Biochemist: The target is a response regulatory domain-containing protein from Chloroflexota, possibly just one domain of it, and the binder is a nanobody, numbered sequentially along its chain.

The target sequence: MVAWNSSGANKMQNILVISKDEEMLNVWTTFFREKNYQVICEKNPNEGLQTSRLLTPALIIIDLDLSQSEYLEFCRQIRSTTNGSILVLASKNNESDISNYYQVGADELITKPVNPMAVLIKAITRLARQEWITPRKEVVQVHV

The starting design: EVQLVESGGGLVQAGGSLRLSCVASGITLKGSILAWYRQPPGNERDWVATIYLGATVYADSVKGRFTVSRDNAKNTLYLQMNSLEPEDTATYYCWDFDESIWGQGTLVTVSS

Co-folded model of the target and the binder:
Amino acid sequence: MVAWNSSGANKMQNILVISKDEEMLNVWTTFFREKNYQVICEKNPNEGLQTSRLLTPALIIIDLDLSQSEYLEFCRQIRSTTNGSILVLASKNNESDISNYYQVGADELITKPVNPMAVLIKAITRLARQEWITPRKEVVQVHV
Amino acid sequence: EVQLVESGGGLVQAGGSLRLSCVASGITLKGSILAWYRQPPGNERDWVATIYLGATVYADSVKGRFTVSRDNAKNTLYLQMNSLEPEDTATYYCWDFDESIWGQGTLVTVSS
């Protein structure tokens, strides 16, 4: 991706999805591709963290099957790599569990089992807001 | 007027099968993100399955037993339910993301 800043110039945004759920990934990538975003999929936390550091994605969707303590630590690590939006999918949690995700830097928490559309609605809203404050690239590109 | 009408619910023994239909009128389902939800008695509505273009995804509780599909020529969404269990007892609803509308629901009762 090539970055630029100018009024009216196109830009490319990266979406990172960290999930082992291939069906969910297929729905999300189909949707984002239709909207011309670049989507990078990683299946494990370590590669997801590395990709976040390298690409500083505008949006990160985290859908892993980890213990809550592992999940919170992973979210904290991801938050440290980017100012982008972090959407976390987690099993049903009590009030204090939910608060813990926000304290470690998640922007949205979505309780599983989840309709992938709930995720997509939140993702679109976050991407639209970030587009206004994200530095622009001078290279014209079509989002994938 | 835009409407979604579910049908195909009924009483079935555990281990049995049913196919639910959701017929749309006033809109075209092709290209829409479509879903099935269910509401067990006395509980909140739970997501079951989603289809968008050729992509499908299922809740873990139904994976391998339920299949969602769409017939564009009939403008109809389907849910094939196999190996039904009493826990599948619920009113089943179809949902269209683009119009943000629900059908009226169809009741499925699975007896043990």
């Amino acid at each position: 991706m090539v970055a630029w800043n100018s009024s009216g110039a196109n830009k490319m945004q990266n979406i990172l999805v960290i999930s082992k759920d291939e069906e969910m990934l297929n729905v999300w990538t189909t949707f984002f591709r239709e909207k011309n975003y670049q989507v990078i999929c990683e299946k494990n936390p370590n590669e997801g963290l590395q990709t976040s550091r390298l690409l500083t994605p505008a949006l990160i969707i985290i859908d892993l099957d980890l213990s809550q303590s592992e999940y919170l630590e992973f979210c904290r690590q991801i938050r440290s790599t980017t100012n982008g939006s972090i959407l976390v999918l987690a099993s049903k949690n009590n009030e204090s569990d939910i608060s813990n995700y926000y304290q470690v830097g998640a922007d949205e928490l979505i309780t599983k089992p989840v309709n992938p559309m709930a995720v997509l609605i939140k993702a679109i809203t976050r991407l639209a807001r970030q587009e206004w404050i994200t530095p622009r690239k001078e290279v014209v590109q079509v989002h994938v | 007027e835009v409407q979604l009408v579910e049908s195909g619910g009924g009483l079935v023994q555990a281990g049995g099968s049913l196919r639910l239909s959701c017929v749309a009128s006033g809109i075209t389902l092709k290209g829409s993100i479509l879903a099935w939800y269910r509401q067990p008695p006395g509980n909140e509505r739970d997501w079951v399955a989603t289809i968008y273009l050729g992509a499908t995804v299922y809740a873990d509780s139904v994976k391998g037993r339920f299949t969602v599909s769409r017939d564009n020529a009939k403008n109809t969404l389907y849910l094939q339910m196999n190996s039904l269990e009493p826990e599948d007892t619920a009113t089943y609803y179809c949902w269209d993301f683009d119009e943000s509308i629900w059908g009226q629901g169809t009741l499925v009762t699975v007896s043990s």

How does it sit?

Structural biologist: The structures and the effects on binding all come from computation, with no experiment behind them. The nanobody covers two helical stretches of the target, around residues 23 to 34 and 116 to 120, plus the loop leading into the second. Its CDR2 residues Y52, A55 and V57 line the first helix, while I33 in CDR1 bridges target F31 and M117. From CDR3, W95 and F97 also reach target M117.

The framework contributes too. Binder W47 lies over target M24, V114, N115 and P116, and K63 forms a salt bridge with target E23. Binder Y37, along with T50 in CDR2, hydrogen-bonds to target N115.

Biochemist: With that as the baseline, what does the edit W95F do?

Structural biologist: Predicted binding is weaker. The tryptophan rests against target M117, and the smaller phenylalanine may cover that methionine less well. The variant has no reliable placement on the target, though, so its contacts can't confirm this.

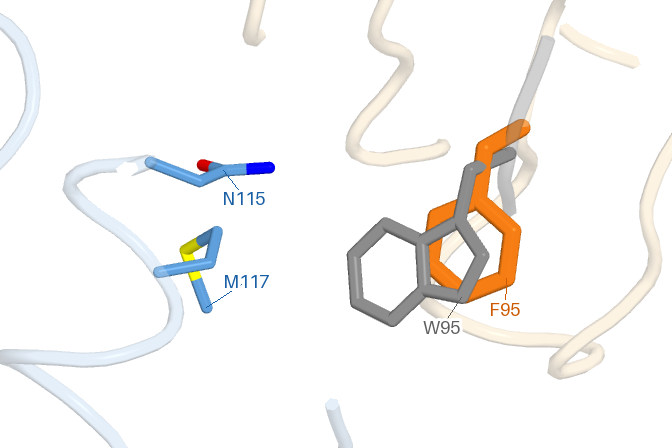
W95F near target N115 and M117, with the old side chain gray, the new one orange and target residues blue. Each close-up shows one of several predicted models, with close polar atoms joined by dashes; a bond that most other predictions lack is treated as absent in the text.

Biochemist: And Y52R, in CDR2?

Structural biologist: The predicted effect is negative. The tyrosine lies against target T30 and F31, whereas the arginine variant finds no dependable binding mode. A flexible, charged chain is probably a poor substitute for a ring on that surface.

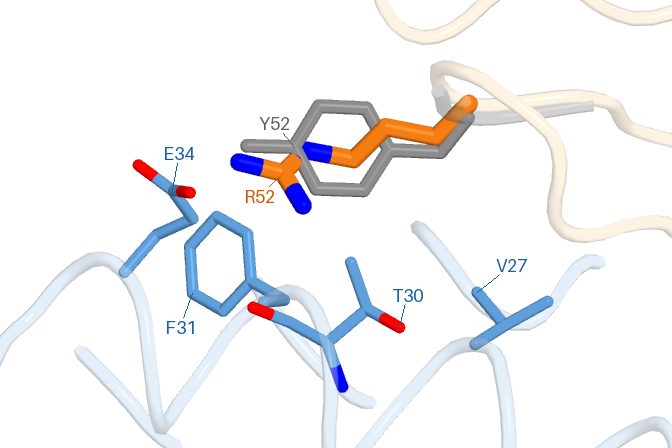
Y52R laid onto the baseline's pose, with target V27, T30, F31 and E34.

Biochemist: What about Y52M+T56M?

Structural biologist: The pair is predicted to be harmful, and the docking becomes uncertain. Methionine is hydrophobic but lacks the flat face that Y52 offers target F31. Its CDR2 neighbor T56 only grazes target E23 and V27 in the baseline. With both changed, I can't apportion the loss.

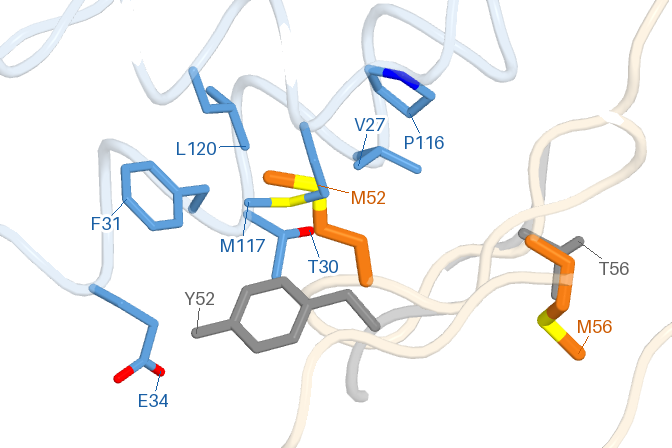
Y52M+T56M laid onto the baseline's pose, with target V27, T30, F31, E34, P116, M117 and L120.

Biochemist: How does Y52F+F97A fare?

Structural biologist: Predicted binding is weaker, with no trustworthy arrangement of the complex. Position 52 keeps its ring but loses the hydroxyl, and position 97 loses the ring that lies on target M117 and I121. This trial can't separate the two.

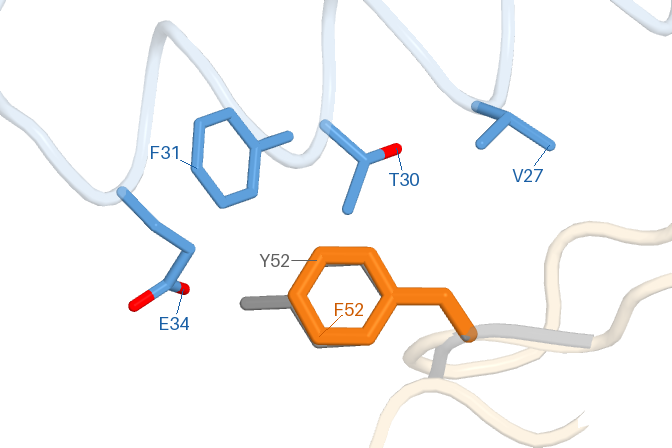
Y52F laid onto the baseline's pose, with target V27, T30, F31 and E34.

Biochemist: Y52H?

Structural biologist: It is predicted to be harmful, and the placement is again doubtful. Histidine is aromatic, but smaller and more polar than tyrosine, so it may not reproduce the fit against target T30 and F31.

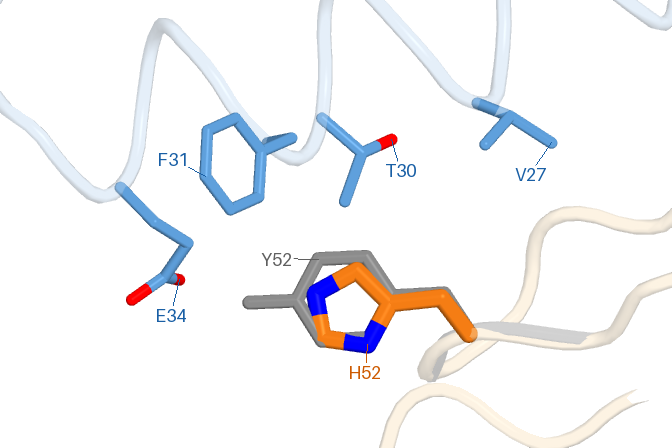
Y52H laid onto the baseline's pose, with target V27, T30, F31 and E34.

Biochemist: What happens with T56N?

Structural biologist: The predicted effect is negative, so the starting design remains the baseline. The variant doesn't dock convincingly, which the threonine's marginal contacts don't explain. Its branched side chain might help hold CDR2 in shape, but that is a guess.

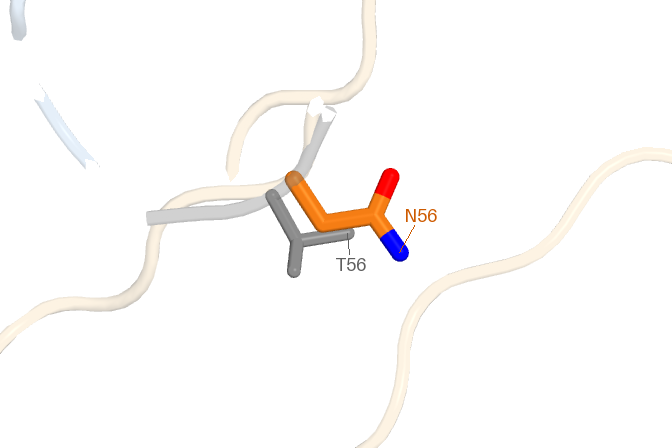
T56N, with no target residue close enough to be drawn.

Biochemist: And I33F, in CDR1?

Structural biologist: Predicted binding is stronger, and this becomes the baseline. Isoleucine touches target F31 and M117. Phenylalanine keeps both and also reaches target V27 and L120. These residues form a hydrophobic patch spanning the two helices, and the larger ring appears to fill it more completely.

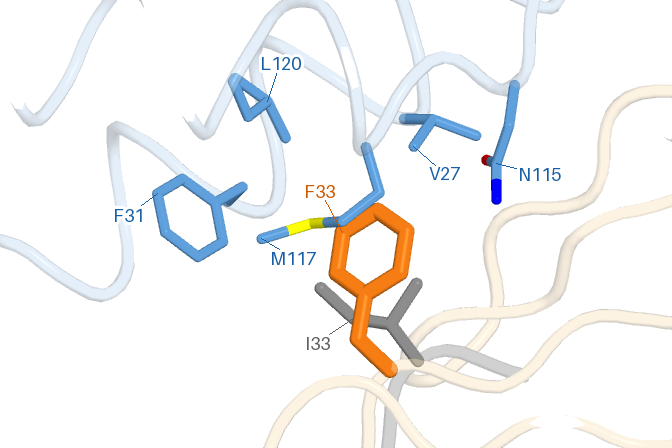
I33F with target V27, F31, N115, M117 and L120.

Biochemist: On top of that, G31D+A55V?

Structural biologist: Together they are predicted to be harmful, and neither is kept. Binder position 31, in CDR1, makes no lasting contact as glycine or aspartate. At 55, valine keeps alanine's contacts with target N26 and V27 and adds T30. Elsewhere, binder F97 picks up target F31, while binder T50 loses its packing against target P116. The interface may have shifted, or CDR1 may need the glycine's flexibility. Either edit could be responsible.

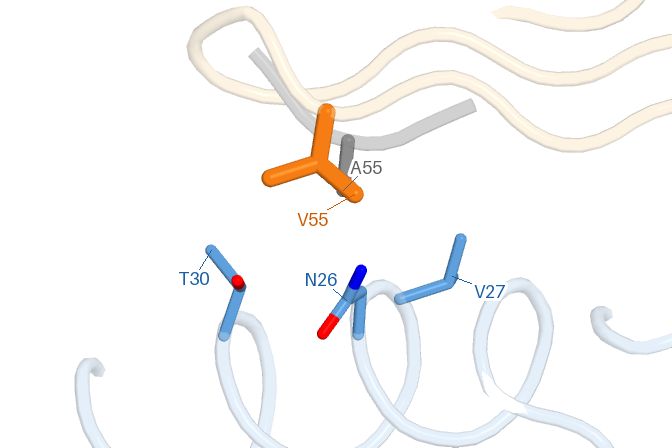
A55V with target N26, V27 and T30.

Biochemist: What does V57I do?

Structural biologist: Predicted binding is much weaker. This CDR2 valine nestles among target E23, M24, V27 and P116. Isoleucine adds just one methylene, yet the model can no longer place the nanobody reliably. I infer that the site is already snug.

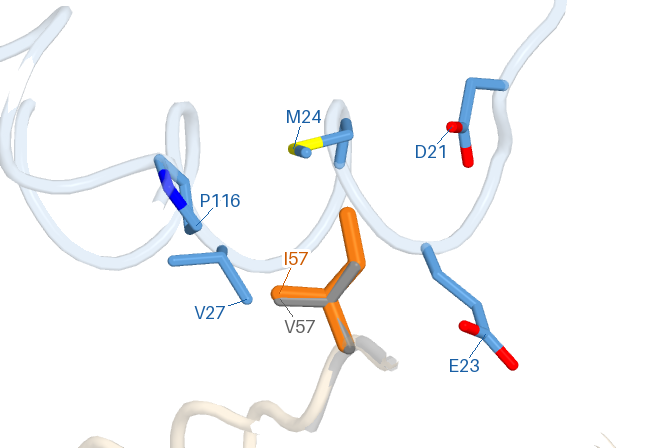
V57I laid onto the baseline's pose, with target D21, E23, M24, V27 and P116.

Biochemist: And F97G, in CDR3?

Structural biologist: The predicted effect is strongly positive, so the baseline now carries I33F+F97G. Phenylalanine lies against target M117 and I121, while glycine only skims M117. Lost contacts don't explain a gain. Perhaps the ring crowds binder F33, which also uses target M117, or glycine lets CDR3 adopt a more comfortable shape.

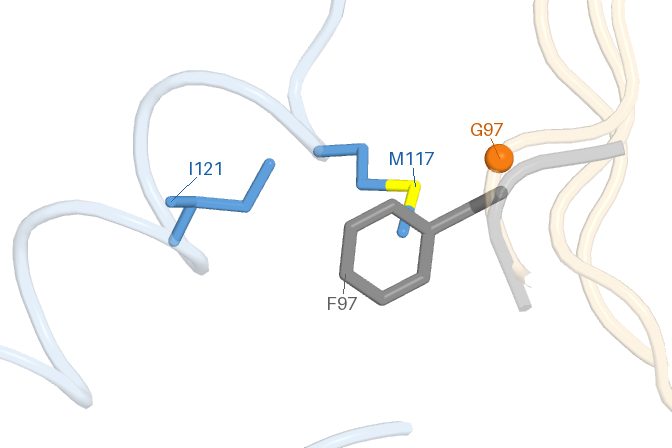
F97G with target M117 and I121.

Biochemist: How about L53E?

Structural biologist: That edit is predicted to be harmful. Both side chains at this CDR2 position touch target T30, but glutamate brings a negative charge close to target E34. Repulsion between the two acids is the likely cost.

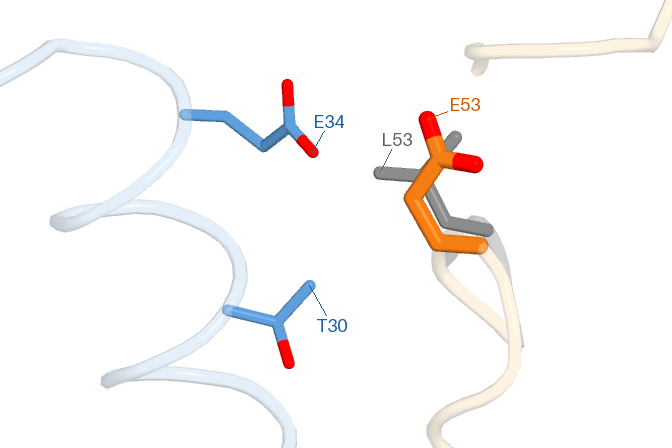
L53E with target T30 and E34.

Biochemist: What does Y52D give?

Structural biologist: Much weaker predicted binding, and no settled position on the target. A short, charged aspartate can hardly replace the ring's packing on target T30 and F31, and it puts an acid in the neighborhood of target E34.

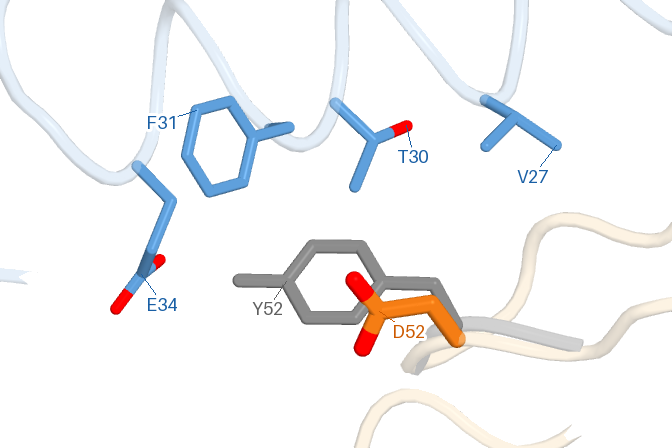
Y52D laid onto the baseline's pose, with target V27, T30, F31 and E34.

Biochemist: And Y52F by itself?

Structural biologist: The predicted effect is strongly negative, and the docking is unreliable. Only the hydroxyl is removed, so a ring against target T30 and F31 seems insufficient. The baseline shows no hydrogen bond from that hydroxyl to the target, so the contacts leave its role unexplained.

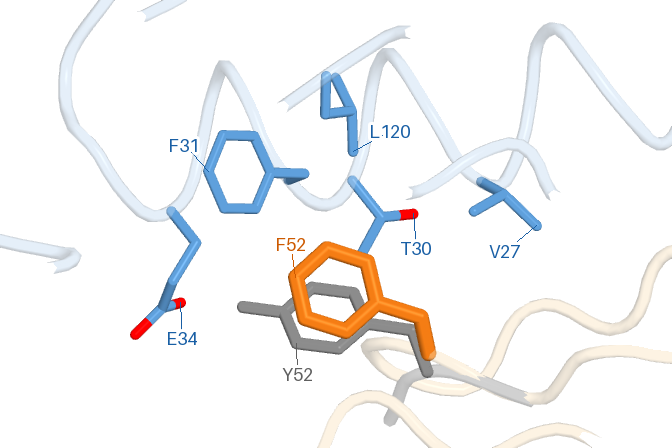
Y52F laid onto the baseline's pose, with target V27, T30, F31, E34 and L120.

Biochemist: E99S, in CDR3?

Structural biologist: It is predicted to be harmless but no real help, so the baseline keeps E99. The glutamate merely brushes target M1, and serine has no persistent contact, which fits a position on the fringe of the interface.

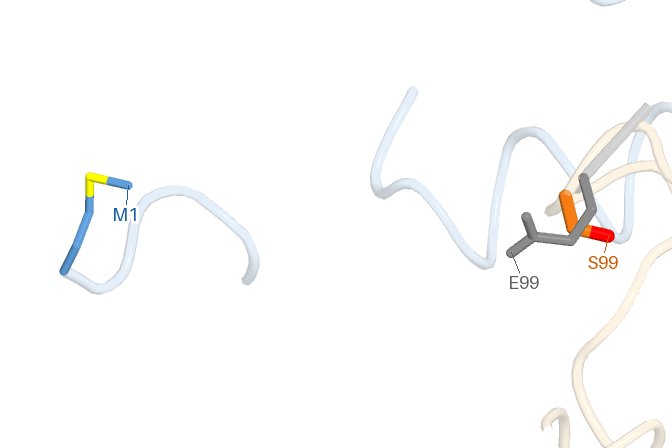
E99S with target M1.

Biochemist: What about Y58H+W95Y?

Structural biologist: Predicted binding is stronger, and both edits enter the baseline. In CDR2, H58 keeps the tyrosine's backbone hydrogen bond to target E23 and adds another to the same residue, plausibly because its ring can donate to a carboxylate. Y95 gives up tryptophan's packing on target M117 and only lightly touches target N115. Binder K63 gains a salt bridge with target D21, although binder D60 also comes near that acid, a possible repulsion. The added polar bonds could explain the gain, but neither edit is tested alone.

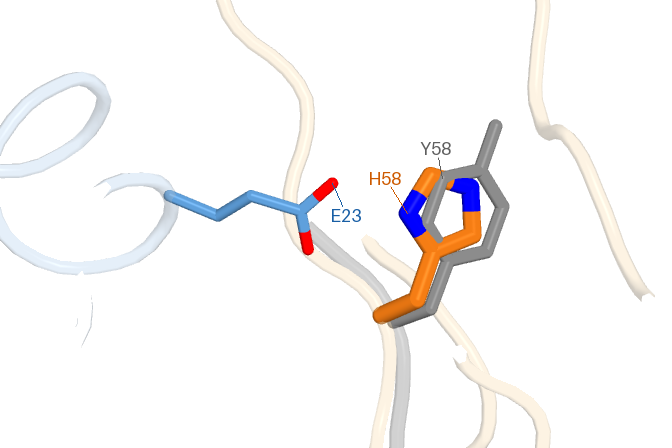
Y58H with target E23.

Biochemist: Which design is best overall?

Structural biologist: The one carrying I33F+Y58H+W95Y+F97G. Its predicted binding is much stronger than the starting design's, and its interface is modelled with confidence.

Its sequence: EVQLVESGGGLVQAGGSLRLSCVASGITLKGSFLAWYRQPPGNERDWVATIYLGATVHADSVKGRFTVSRDNAKNTLYLQMNSLEPEDTATYYCYDGDESIWGQGTLVTVSS

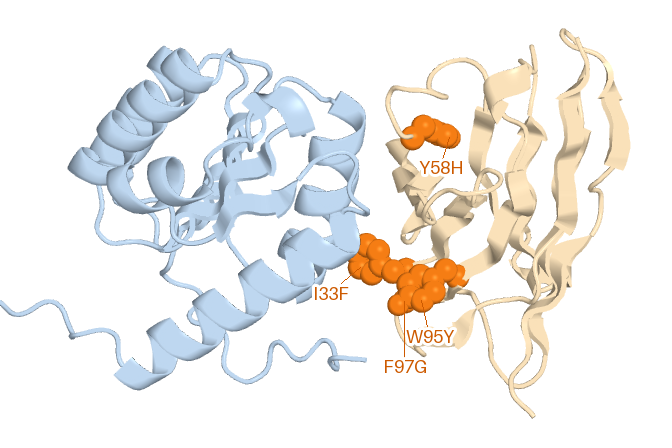
The whole final complex, with the target pale blue, the binder pale orange and the side chains that differ from the start as orange spheres.

Biochemist: So what does this target want from a binder?

Structural biologist: The predictions favor a hydrophobic center with polar anchors around it. That means phenylalanine at binder position 33, against target F31, M117 and L120, and tyrosine at 52, against target T30 and F31. Valine suits 57, where even isoleucine appears too large. Binder W47 covers target M24 and P113 to P116, while binder Y37 and T50 hydrogen-bond to target N115, though no trial varies those three.

At the acidic edge formed by target D21 and E23, the best model uses hydrogen-bond donors and positive charge, from binder H58 and K63. In CDR3, glycine is favored over phenylalanine at 97, and Y95 is supported only alongside H58.

The predictions argue against replacing binder Y52, even with phenylalanine, and against an acid at 53 near target E34. They also disfavor T56N, G31D+A55V and, in the starting design at least, W95F. Extra bulk is favored where a hydrophobic patch seems to have room for it, as at 33, but more contact alone doesn't ensure stronger predicted binding.